# An antibody Fv against the strand surface of YabP

The surface covered by this antibody Fv lies almost entirely on β-strands of YabP, a sporulation protein from Bacillaceae. It combines exposed backbone groups with hydrophobic, acidic and basic side chains. All structures and binding effects described here are predicted by computation rather than measured in a laboratory.

Target sequence: MNNVDMKQEHTVSMAGRKTVELTGVQQVERFDSSEFLLQTVMGKLKVRGSGLKMKHFDTVNKKAAIEGRISSFLYVDSSAGKSFFKRSK

Starting Fv: VH: EVQLVQSGAEVKKPGESLKISCKGSGYSFTDHSIGWVRQMPGKGLEWMGIIYLKIDQIRYSPSFQGQVTISADKSITTAYLQWSSLKASDTAMYYCARVGNNSNLYFPYWGQGTLVTVSS VL: DIVMTQTPLSSPVTLGQPASISCRSSQSVNDIGGNTRLSWLQQRPGQPPRLLIYKASNRASGVPDRFSGSGAGTDFTLKISRVEAEDVGVYYCMQYLEYPHTFGGGTKVEIK

This is the structural model for those sequences.
């Protein structure tokens, strides 16, 4: 059994600070036009900006796309160095 | 004005199904999440879960995951709480509540409650 | 889960005197931006809950100024400066920082 049986990696891909596409997104915790707080397989991620909208959220495949003017990404760890950073099997 | 109007009281037997409703009015229904709160007789408040109508996401408290189904019909601005098989321990008052906004998840607006009584 | 612990369980108060209700969380309810995700609710006998305070200290619309909230992090207080007959009921704190959102066990305020 290998690690590739995990369903989703967390990736972040941003185009022009206008669109960010994400994988490994489990849930949206809260959001408005200036901020999205996402639960990801690598922990909570805060995406800040202006005019932010959810372009797409696929709850089955754990994918999300946010559009607007992106200003920052911040991973909000409750405990630094916790098990979110696992090696491939 | 913002209003949340819940369906009327229910008297049921164990094993029966039930779907209670919460109709929102006076605001843009899909712009605000709806939460559900249980209050067992003589007891405190318990957060059951929330439906994020803007993005079609549902979150459950672990204590209620698999025990109830939260849903909504946006065309009639109504949220639902549903059991497939009621137990006597489901006897309680059930409230729906609307968040301030999807960034501020406190509850400024509450429905009147639906009393569910489950007894043999 | 963040556990919310309220004290006292019951607060009998002479009409016109102050009441103070404590809520303690098992971990900080401050988000990284400095916002305190703590609210207070009032439930009068036979009525649904009513929001009193959000963000630990902000009064909701229509709430009299005799109600005040304070605290940050893990320790919070709701104060009623002069208790009136209409203040009888059960008061709950609720954290809305992390899933699942959780309530305190409640504090019953009554006139003695």
């Amino acid at each position: 059994m290998n690690n590739v049986d995990m369903k989703q990696e967390h990736t972040v891909s941003m185009a022009g600070r206008k669109t960010v596409e994400l994988t490994g997104v489990q849930q949206v915790e809260r959001f408005d036009s200036s901020e999205f707080l996402l639960q990801t397989v690598m922990g909570k991620l805060k995406v800040r900006g202006s005019g932010l909208k959810m372009k797409h959220f696929d709850t089955v495949n754990k994918k999300a796309a946010i559009e607007g003017r992106i200003s920052s990404f911040l991973y909000v760890d409750s405990s630094a160095g916790k098990s979110f950073f696992k090696r491939s099997k | 004005e913002v209003q949340l109007v819940q369906s009327g009281a229910e008297v049921k037997k164990p094993g029966e199904s039930l779907k209670i409703s919460c109709k929102g009015s006076g605001y843009s229904f899909t712009d605000h999440s709806i939460g559900w709160v249980r209050q067992m007789p003589g007891k405190g408040l318990e957060w059951m879960g929330i439906i994020y109508l803007k993005i079609d996401q549902i979150r459950y408290s672990p204590s209620f995951q698999g025990q109830v189904t939260i849903s909504a019909d946006k065309s009639i601005t109504t949220a639902y709480l549903q059991w497939s098989s009621l137990k006597a321990s489901d006897t309680a008052m059930y409230y729906c509540a609307r968040v301030g906004n999807n960034s501020n998840l406190y509850f400024p607006y509450w429905g009147q409650g639906t009393l569910v009584t489950v007894s043999s | 889960d963040i556990v919310m612990t309220q004290t006292p369980l019951s607060s009998p108060v002479t009409l016109g005197q102050p009441a103070s209700i404590s809520c303690r969380s098992s971990q900080s309810v401050n988000d990284i931006g400095g916002n305190t995700r703590l609210s207070w609710l009032q439930q009068r006998p036979g009525q649904p809950p009513r929001l009193l305070i959000y963000k630990a200290s902000n009064r909701a619309s229509g709430v009299p100024d005799r109600f005040s909230g304070s605290g940050a992090g893990t320790d919070f207080t709701l104060k009623i400066s002069r208790v009136e007959a209409e203040d009888v009921g059960v008061y709950y704190c609720m954290q809305y920082l992390e899933y699942p959102h959780t309530f305190g066990g409640g504090t019953k305020v009554e006139i003695k």

Numbering runs sequentially along each chain and follows no antibody scheme. Binder residues carry the label VH or VL, and all others belong to YabP.

In the starting complex, CDR-H2 covers Gln27, Val28, Glu29, Phe31, Met54 and Phe57, while CDR-H3 forms backbone hydrogen bonds with Phe31. VL meets Arg30, Lys44, Leu74 and Val76. Each step is compared with the parent sequence, the best-ranked design up to that point.

## CDR-L1 and CDR-H3 around Arg30

Step 1, VL p.Gly33Asp, is predicted to strengthen binding greatly. The glycine only grazes Lys46, the aspartate only grazes Arg30, and VL Arg37 stops resting against Arg30. Such sparse contacts do not explain the size of the gain, although an added negative charge plausibly suits this basic neighbourhood. The variant becomes the parent sequence.

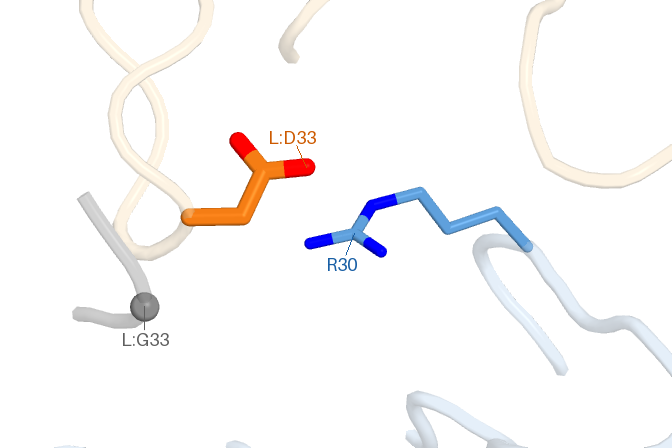
VL p.Gly33Asp beside YabP Arg30, with the old residue in gray, the new in orange and the target in blue. In every panel, a dashed line is a polar contact in that particular model; the description keeps to bonds found in a majority of the models.

In step 2, VH p.Ser103Ile leaves predicted binding about the same. Serine hydrogen-bonds to Asp32 and, backbone to backbone, to Phe31, whereas isoleucine lies against Arg30, Phe31, Asp32 and Glu35. Broader packing may compensate for the missing bonds. The parent sequence keeps serine.

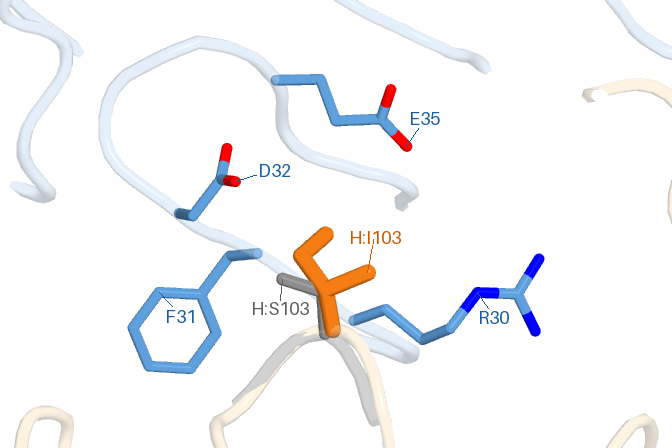
VH p.Ser103Ile with YabP Arg30, Phe31, Asp32 and Glu35.

Step 3 combines VH p.Lys54Ala/VH p.Pro108Ala/VL p.Ile32Tyr and gives a much poorer predicted binder. In the parent sequence, VH Lys54 touches Phe31, VL Ile32 touches Lys46 and Val76, and VH Pro108 has no consistent partner on YabP. The variant cannot be placed reliably on the target, and no single substitution can be blamed. None is retained.

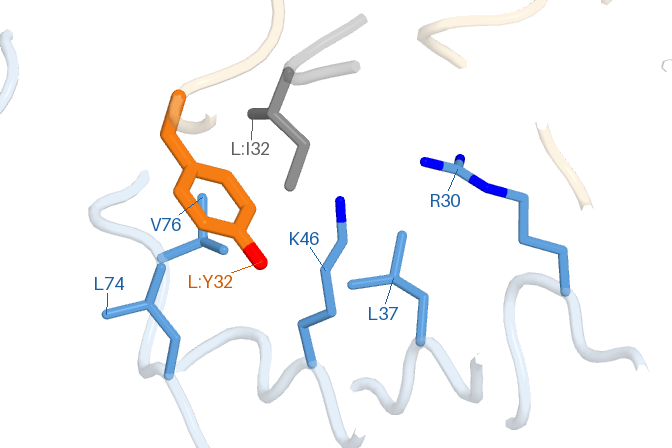
VL p.Ile32Tyr among YabP Arg30, Leu37, Lys46, Leu74 and Val76.

## The VH loops around Val28 and Phe31

VH p.Ile55Val, in step 4, is predicted to weaken binding. Isoleucine contacts Val28, Phe31 and Met54; valine keeps the latter two and meets Phe57 instead of Val28. One carbon smaller, it probably fills this hydrophobic patch less well, and isoleucine stays.

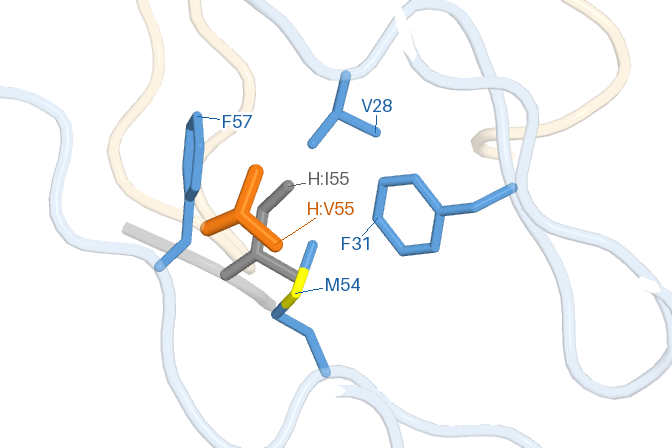
VH p.Ile55Val with YabP Val28, Phe31, Met54 and Phe57.

Step 5, VH p.Asn102Arg, is predicted to destabilize the complex severely and is set aside. Asparagine sits against Phe31, with a hydrogen bond joining their backbones. The arginine variant has no dependable modelled arrangement, but a long, charged side chain may obstruct so close an approach.

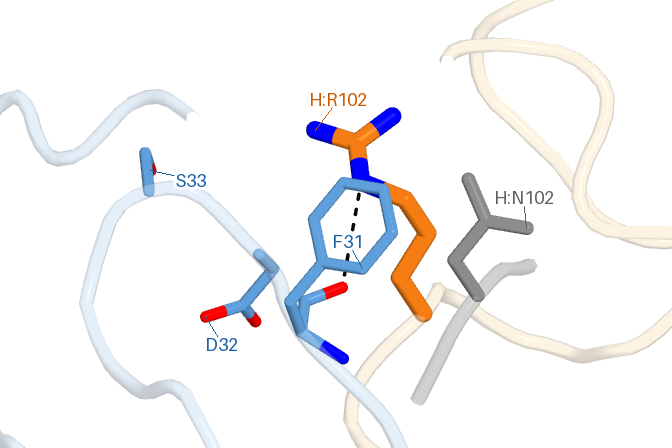
VH p.Asn102Arg near YabP Phe31, Asp32 and Ser33.

With VH p.Ile55Trp in step 6, predicted binding is essentially unchanged. Tryptophan retains Val28, Phe31 and Met54 and adds Phe57. However, VH Tyr52 loses its hydrogen bond to the Glu29 backbone, VH Lys54 leaves Phe31, and VH Gln57 leaves Phe57. The patch seems to accept the large ring at a cost to neighbouring contacts, and the parent sequence stands.

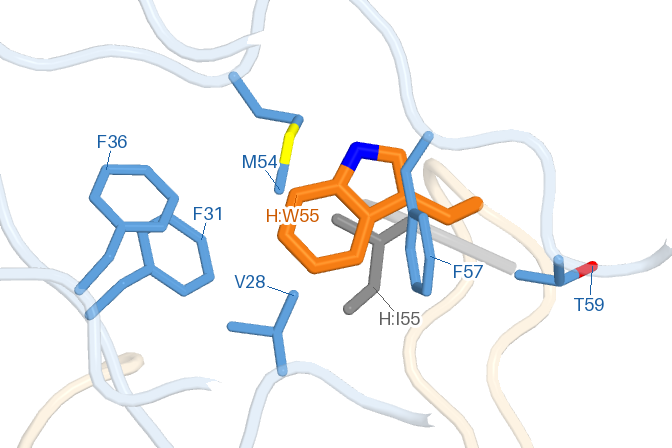
VH p.Ile55Trp near YabP Val28, Phe31, Met54 and Phe57, with the old binder laid onto the new pose.

Step 7, VH p.Ile55Val/VH p.Arg59Ile/VH p.Asn102Glu, is predicted to diminish binding sharply and is dropped. Besides altering the hydrophobic contact and the residue paired with Phe31, it removes an arginine that hydrogen-bonds to Gln27 and forms a salt bridge with Glu29. No trustworthy complex emerges. The valine is unfavourable alone, but the shares of the other substitutions are unknown.

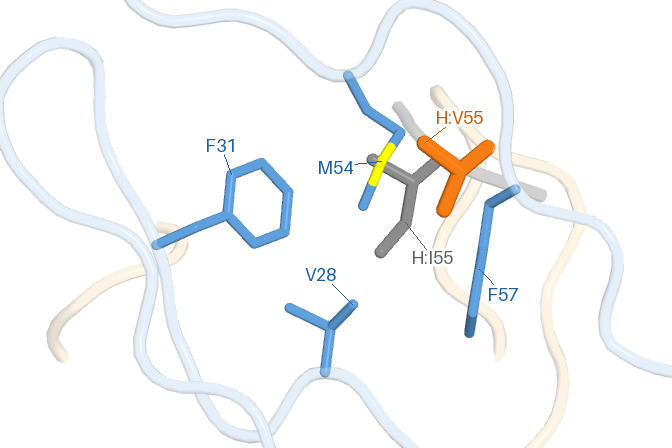
VH p.Ile55Val with YabP Val28, Phe31, Met54 and Phe57, the variant superposed on the parent pose.

The step 8 variant, VH p.Gln57Asp, is predicted to bind far more weakly. Glutamine lies along Gln27, Val28 and Phe57 and hydrogen-bonds to the Val28 backbone. Aspartate keeps only the Phe57 contact, and the salt bridge from VH Arg59 to Glu29 also disappears. A shorter side chain with no hydrogen-bond donor probably cannot serve this strand, and its charge may repel Glu29. Glutamine remains.

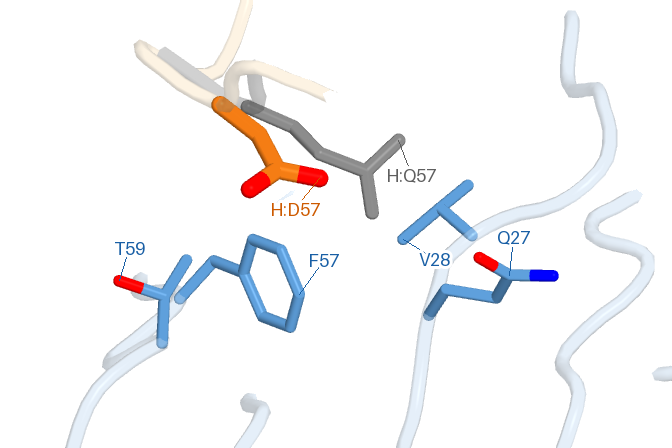
VH p.Gln57Asp with YabP Gln27, Val28, Phe57 and Thr59.

## CDR-H3 and its neighbours along Glu29 to Asp32

Step 9 introduces VH p.Ser103Glu, which is predicted to weaken binding greatly and is not kept. Serine bonds to Phe31 and Asp32, while the glutamate variant finds no reliable position. Since isoleucine is tolerated here, repulsion from Asp32 and Glu35 is a likelier cause than bulk alone.

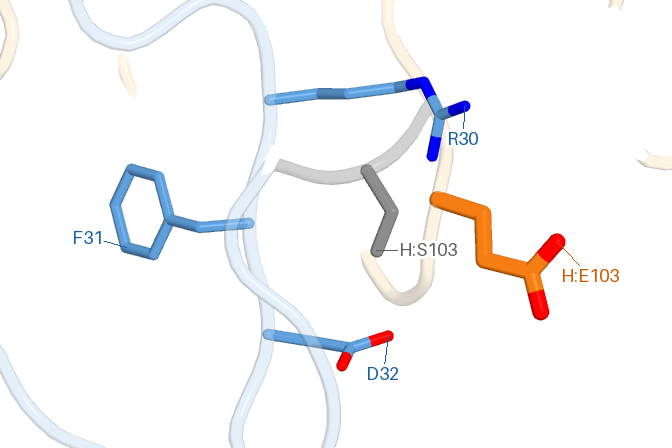
VH p.Ser103Glu beside YabP Arg30, Phe31 and Asp32, the variant superposed on the parent pose.

VH p.Asn102Trp, in step 10, makes a far poorer predicted binder and is discarded. The close backbone pairing with Phe31 gives way to an uncertain binding geometry. Arginine and tryptophan differ in chemistry but are both large, which suggests that room at this position is limited.

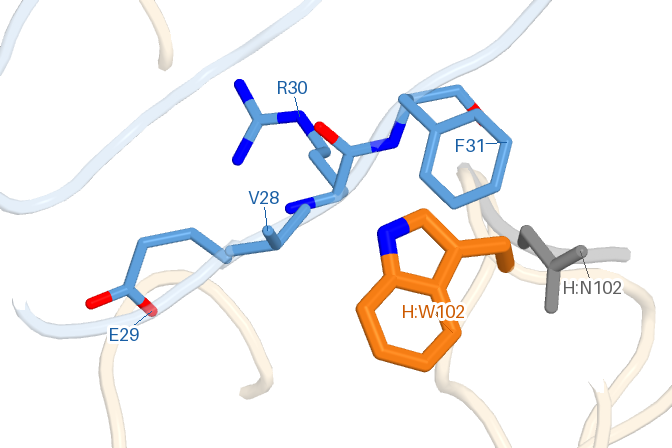
VH p.Asn102Trp with YabP Val28, Glu29, Arg30 and Phe31.

In step 11, VH p.Ser103Gly/VL p.Asp33Asn/VL p.Arg37Lys is predicted to destabilize the complex severely. The serine normally bonds to Phe31 and Asp32, and both VL residues lie near Arg30; the new contacts cannot be assigned with confidence. Glycine may loosen CDR-H3, and asparagine removes the charge added in step 1, but these effects are inseparable here. The parent sequence is unchanged.

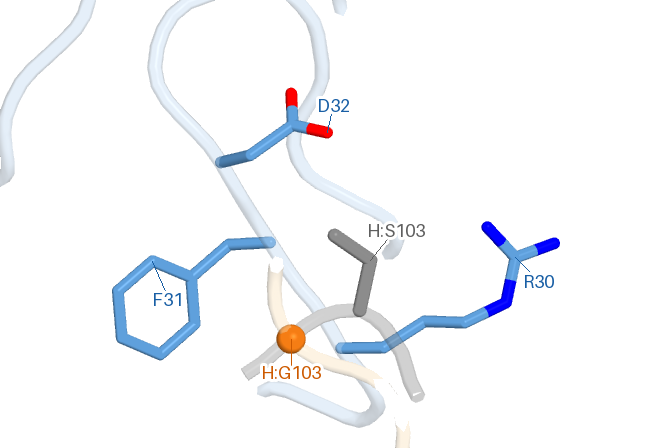
VH p.Ser103Gly near YabP Arg30, Phe31 and Asp32, the variant superposed on the parent pose.

Step 12, VH p.Tyr52Phe/VH p.Arg59Lys/VH p.Ser103Thr, is predicted to bind about as well as the parent sequence, which it does not replace. VH Phe52 touches Phe31 in place of the hydrogen bond to the Glu29 backbone. VH Lys59 merely brushes Gln27 and lacks the Glu29 salt bridge, while VH Thr103 rests on Phe31 and Asp32 without the serine's hydrogen bonds. These polar contacts appear dispensable in this combination, perhaps because packing offsets them.

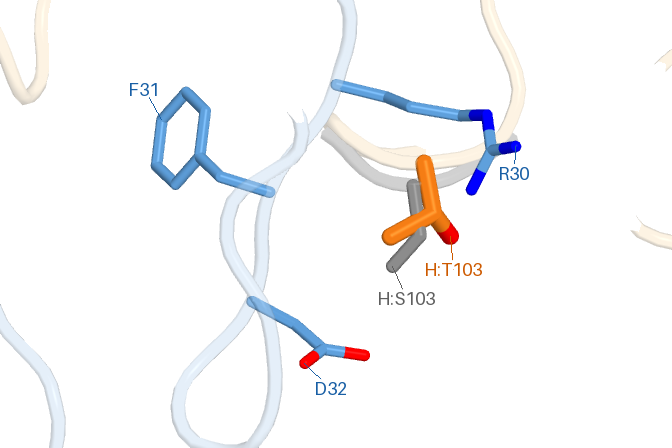
VH p.Ser103Thr with YabP Arg30, Phe31 and Asp32.

## VL and the basic patch

Step 13, VL p.Ile32Lys, is predicted to boost binding. Lysine keeps the isoleucine's contact with Val76 but leaves Lys46. Meanwhile VL Asp33 gains salt bridges to Lys46 and Arg48, and VL Arg37 again rests against Arg30. The benefit may therefore be indirect, arising from a shift in how the loop sits. This variant becomes the parent sequence.

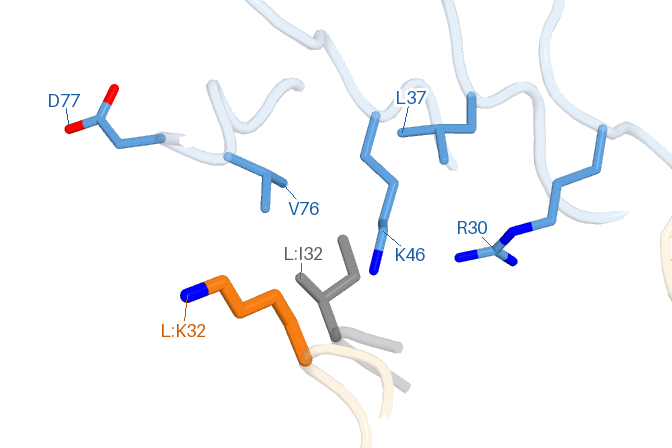
VL p.Ile32Lys among YabP Arg30, Leu37, Lys46, Val76 and Asp77.

The step 14 variant, VL p.Lys32Ile/VL p.Arg37Phe/VL p.Glu98Asp, is predicted to bind more tightly. The restored isoleucine contacts Leu74, where lysine contacted Val76. VL Phe37 lies against Arg30 without the arginine's like charge, and VL Asp98 forms a salt bridge with Lys44, which glutamate scarcely reaches in the parent. VL Asp31 also gains a salt bridge to Lys46, and VL Tyr99 meets Glu29. Reduced repulsion and better charge pairing are plausible causes, though no substitution is isolated. All three are carried forward.

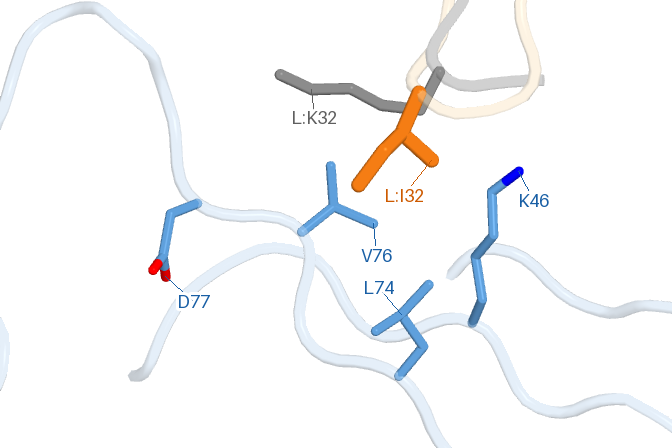
VL p.Lys32Ile with YabP Lys46, Leu74, Val76 and Asp77.

## The strand from Gln27 to Arg30

In step 15, VH p.Gln57Met is predicted to diminish binding. Methionine preserves the contacts with Gln27, Val28 and Phe57 but lacks the hydrogen bond to the Val28 backbone. Aspartate loses that bond too, so the amide appears to supply something that packing alone does not. The parent sequence keeps glutamine.

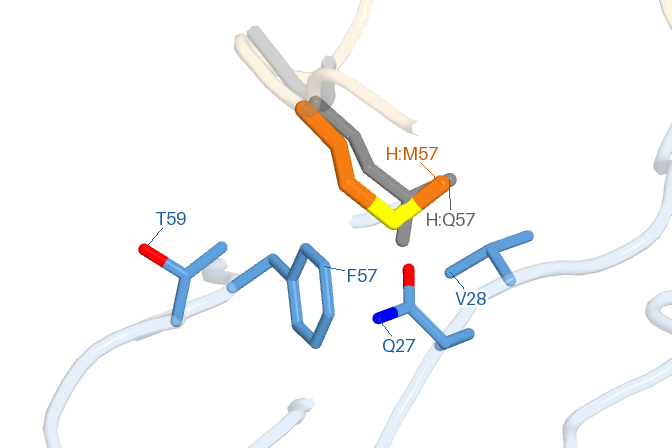
VH p.Gln57Met with YabP Gln27, Val28, Phe57 and Thr59.

Step 16, VH p.Leu105Pro/VL p.Ile32Tyr/VL p.Phe37Leu, yields a much poorer predicted binder and is not adopted. VH Pro105 presses on Arg30, where leucine only skims Glu29 and Arg30. VL Tyr32 reaches Val76 as well as Leu74, and VL Tyr99 gains a hydrogen bond to the Glu29 backbone. However, VL Leu37 retains little of the phenylalanine's contact with Arg30, and VL Asp31 loses its salt bridges to Arg30 and Lys46. These losses probably outweigh the gains, but cannot be traced to one substitution.

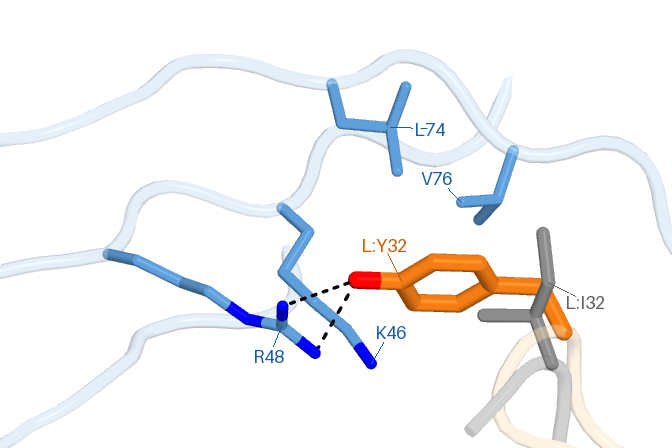
VL p.Ile32Tyr with YabP Lys46, Arg48, Leu74 and Val76.

## The whole interface

The best-ranked design is the step 14 variant, a far better predicted binder than the starting Fv. It differs from the start by VL p.Gly33Asp/VL p.Arg37Phe/VL p.Glu98Asp, and its interface is modelled with confidence.

Final Fv: VH: EVQLVQSGAEVKKPGESLKISCKGSGYSFTDHSIGWVRQMPGKGLEWMGIIYLKIDQIRYSPSFQGQVTISADKSITTAYLQWSSLKASDTAMYYCARVGNNSNLYFPYWGQGTLVTVSS VL: DIVMTQTPLSSPVTLGQPASISCRSSQSVNDIDGNTFLSWLQQRPGQPPRLLIYKASNRASGVPDRFSGSGAGTDFTLKISRVEAEDVGVYYCMQYLDYPHTFGGGTKVEIK

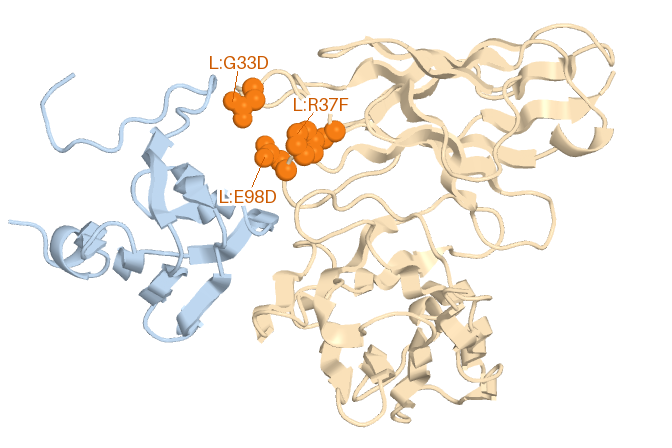
The whole final complex, with YabP in pale blue, the Fv in pale orange and the side chains that differ from the start as orange spheres.

On VL, the predictions favor acidic side chains facing the basic patch of YabP: VL Asp31 with Arg30 and Lys46, VL Asp33 with Lys46 and Arg48, and VL Asp98 with Lys44. VL Asp33 has the clearest individual support, despite lying near Glu35. The best combination also places a neutral aromatic ring, VL Phe37, against Arg30. VL position 32 accommodates isoleucine or lysine, while tyrosine appears only in much poorer combinations.

On VH, the predictions favor a close fit to the strand from Gln27 to Asp32. This means a hydrophobic side chain no smaller than isoleucine at VH 55, glutamine at VH 57 to bond with the Val28 backbone, compact asparagine at VH 102, and an uncharged residue such as serine or isoleucine at VH 103. Conservative substitutions at VH 52 and VH 59 are tolerated in the combination tested. The changes to avoid are bulk at VH 102, negative charge at VH 57 or VH 103, and combinations that break the VL salt bridges to the basic patch.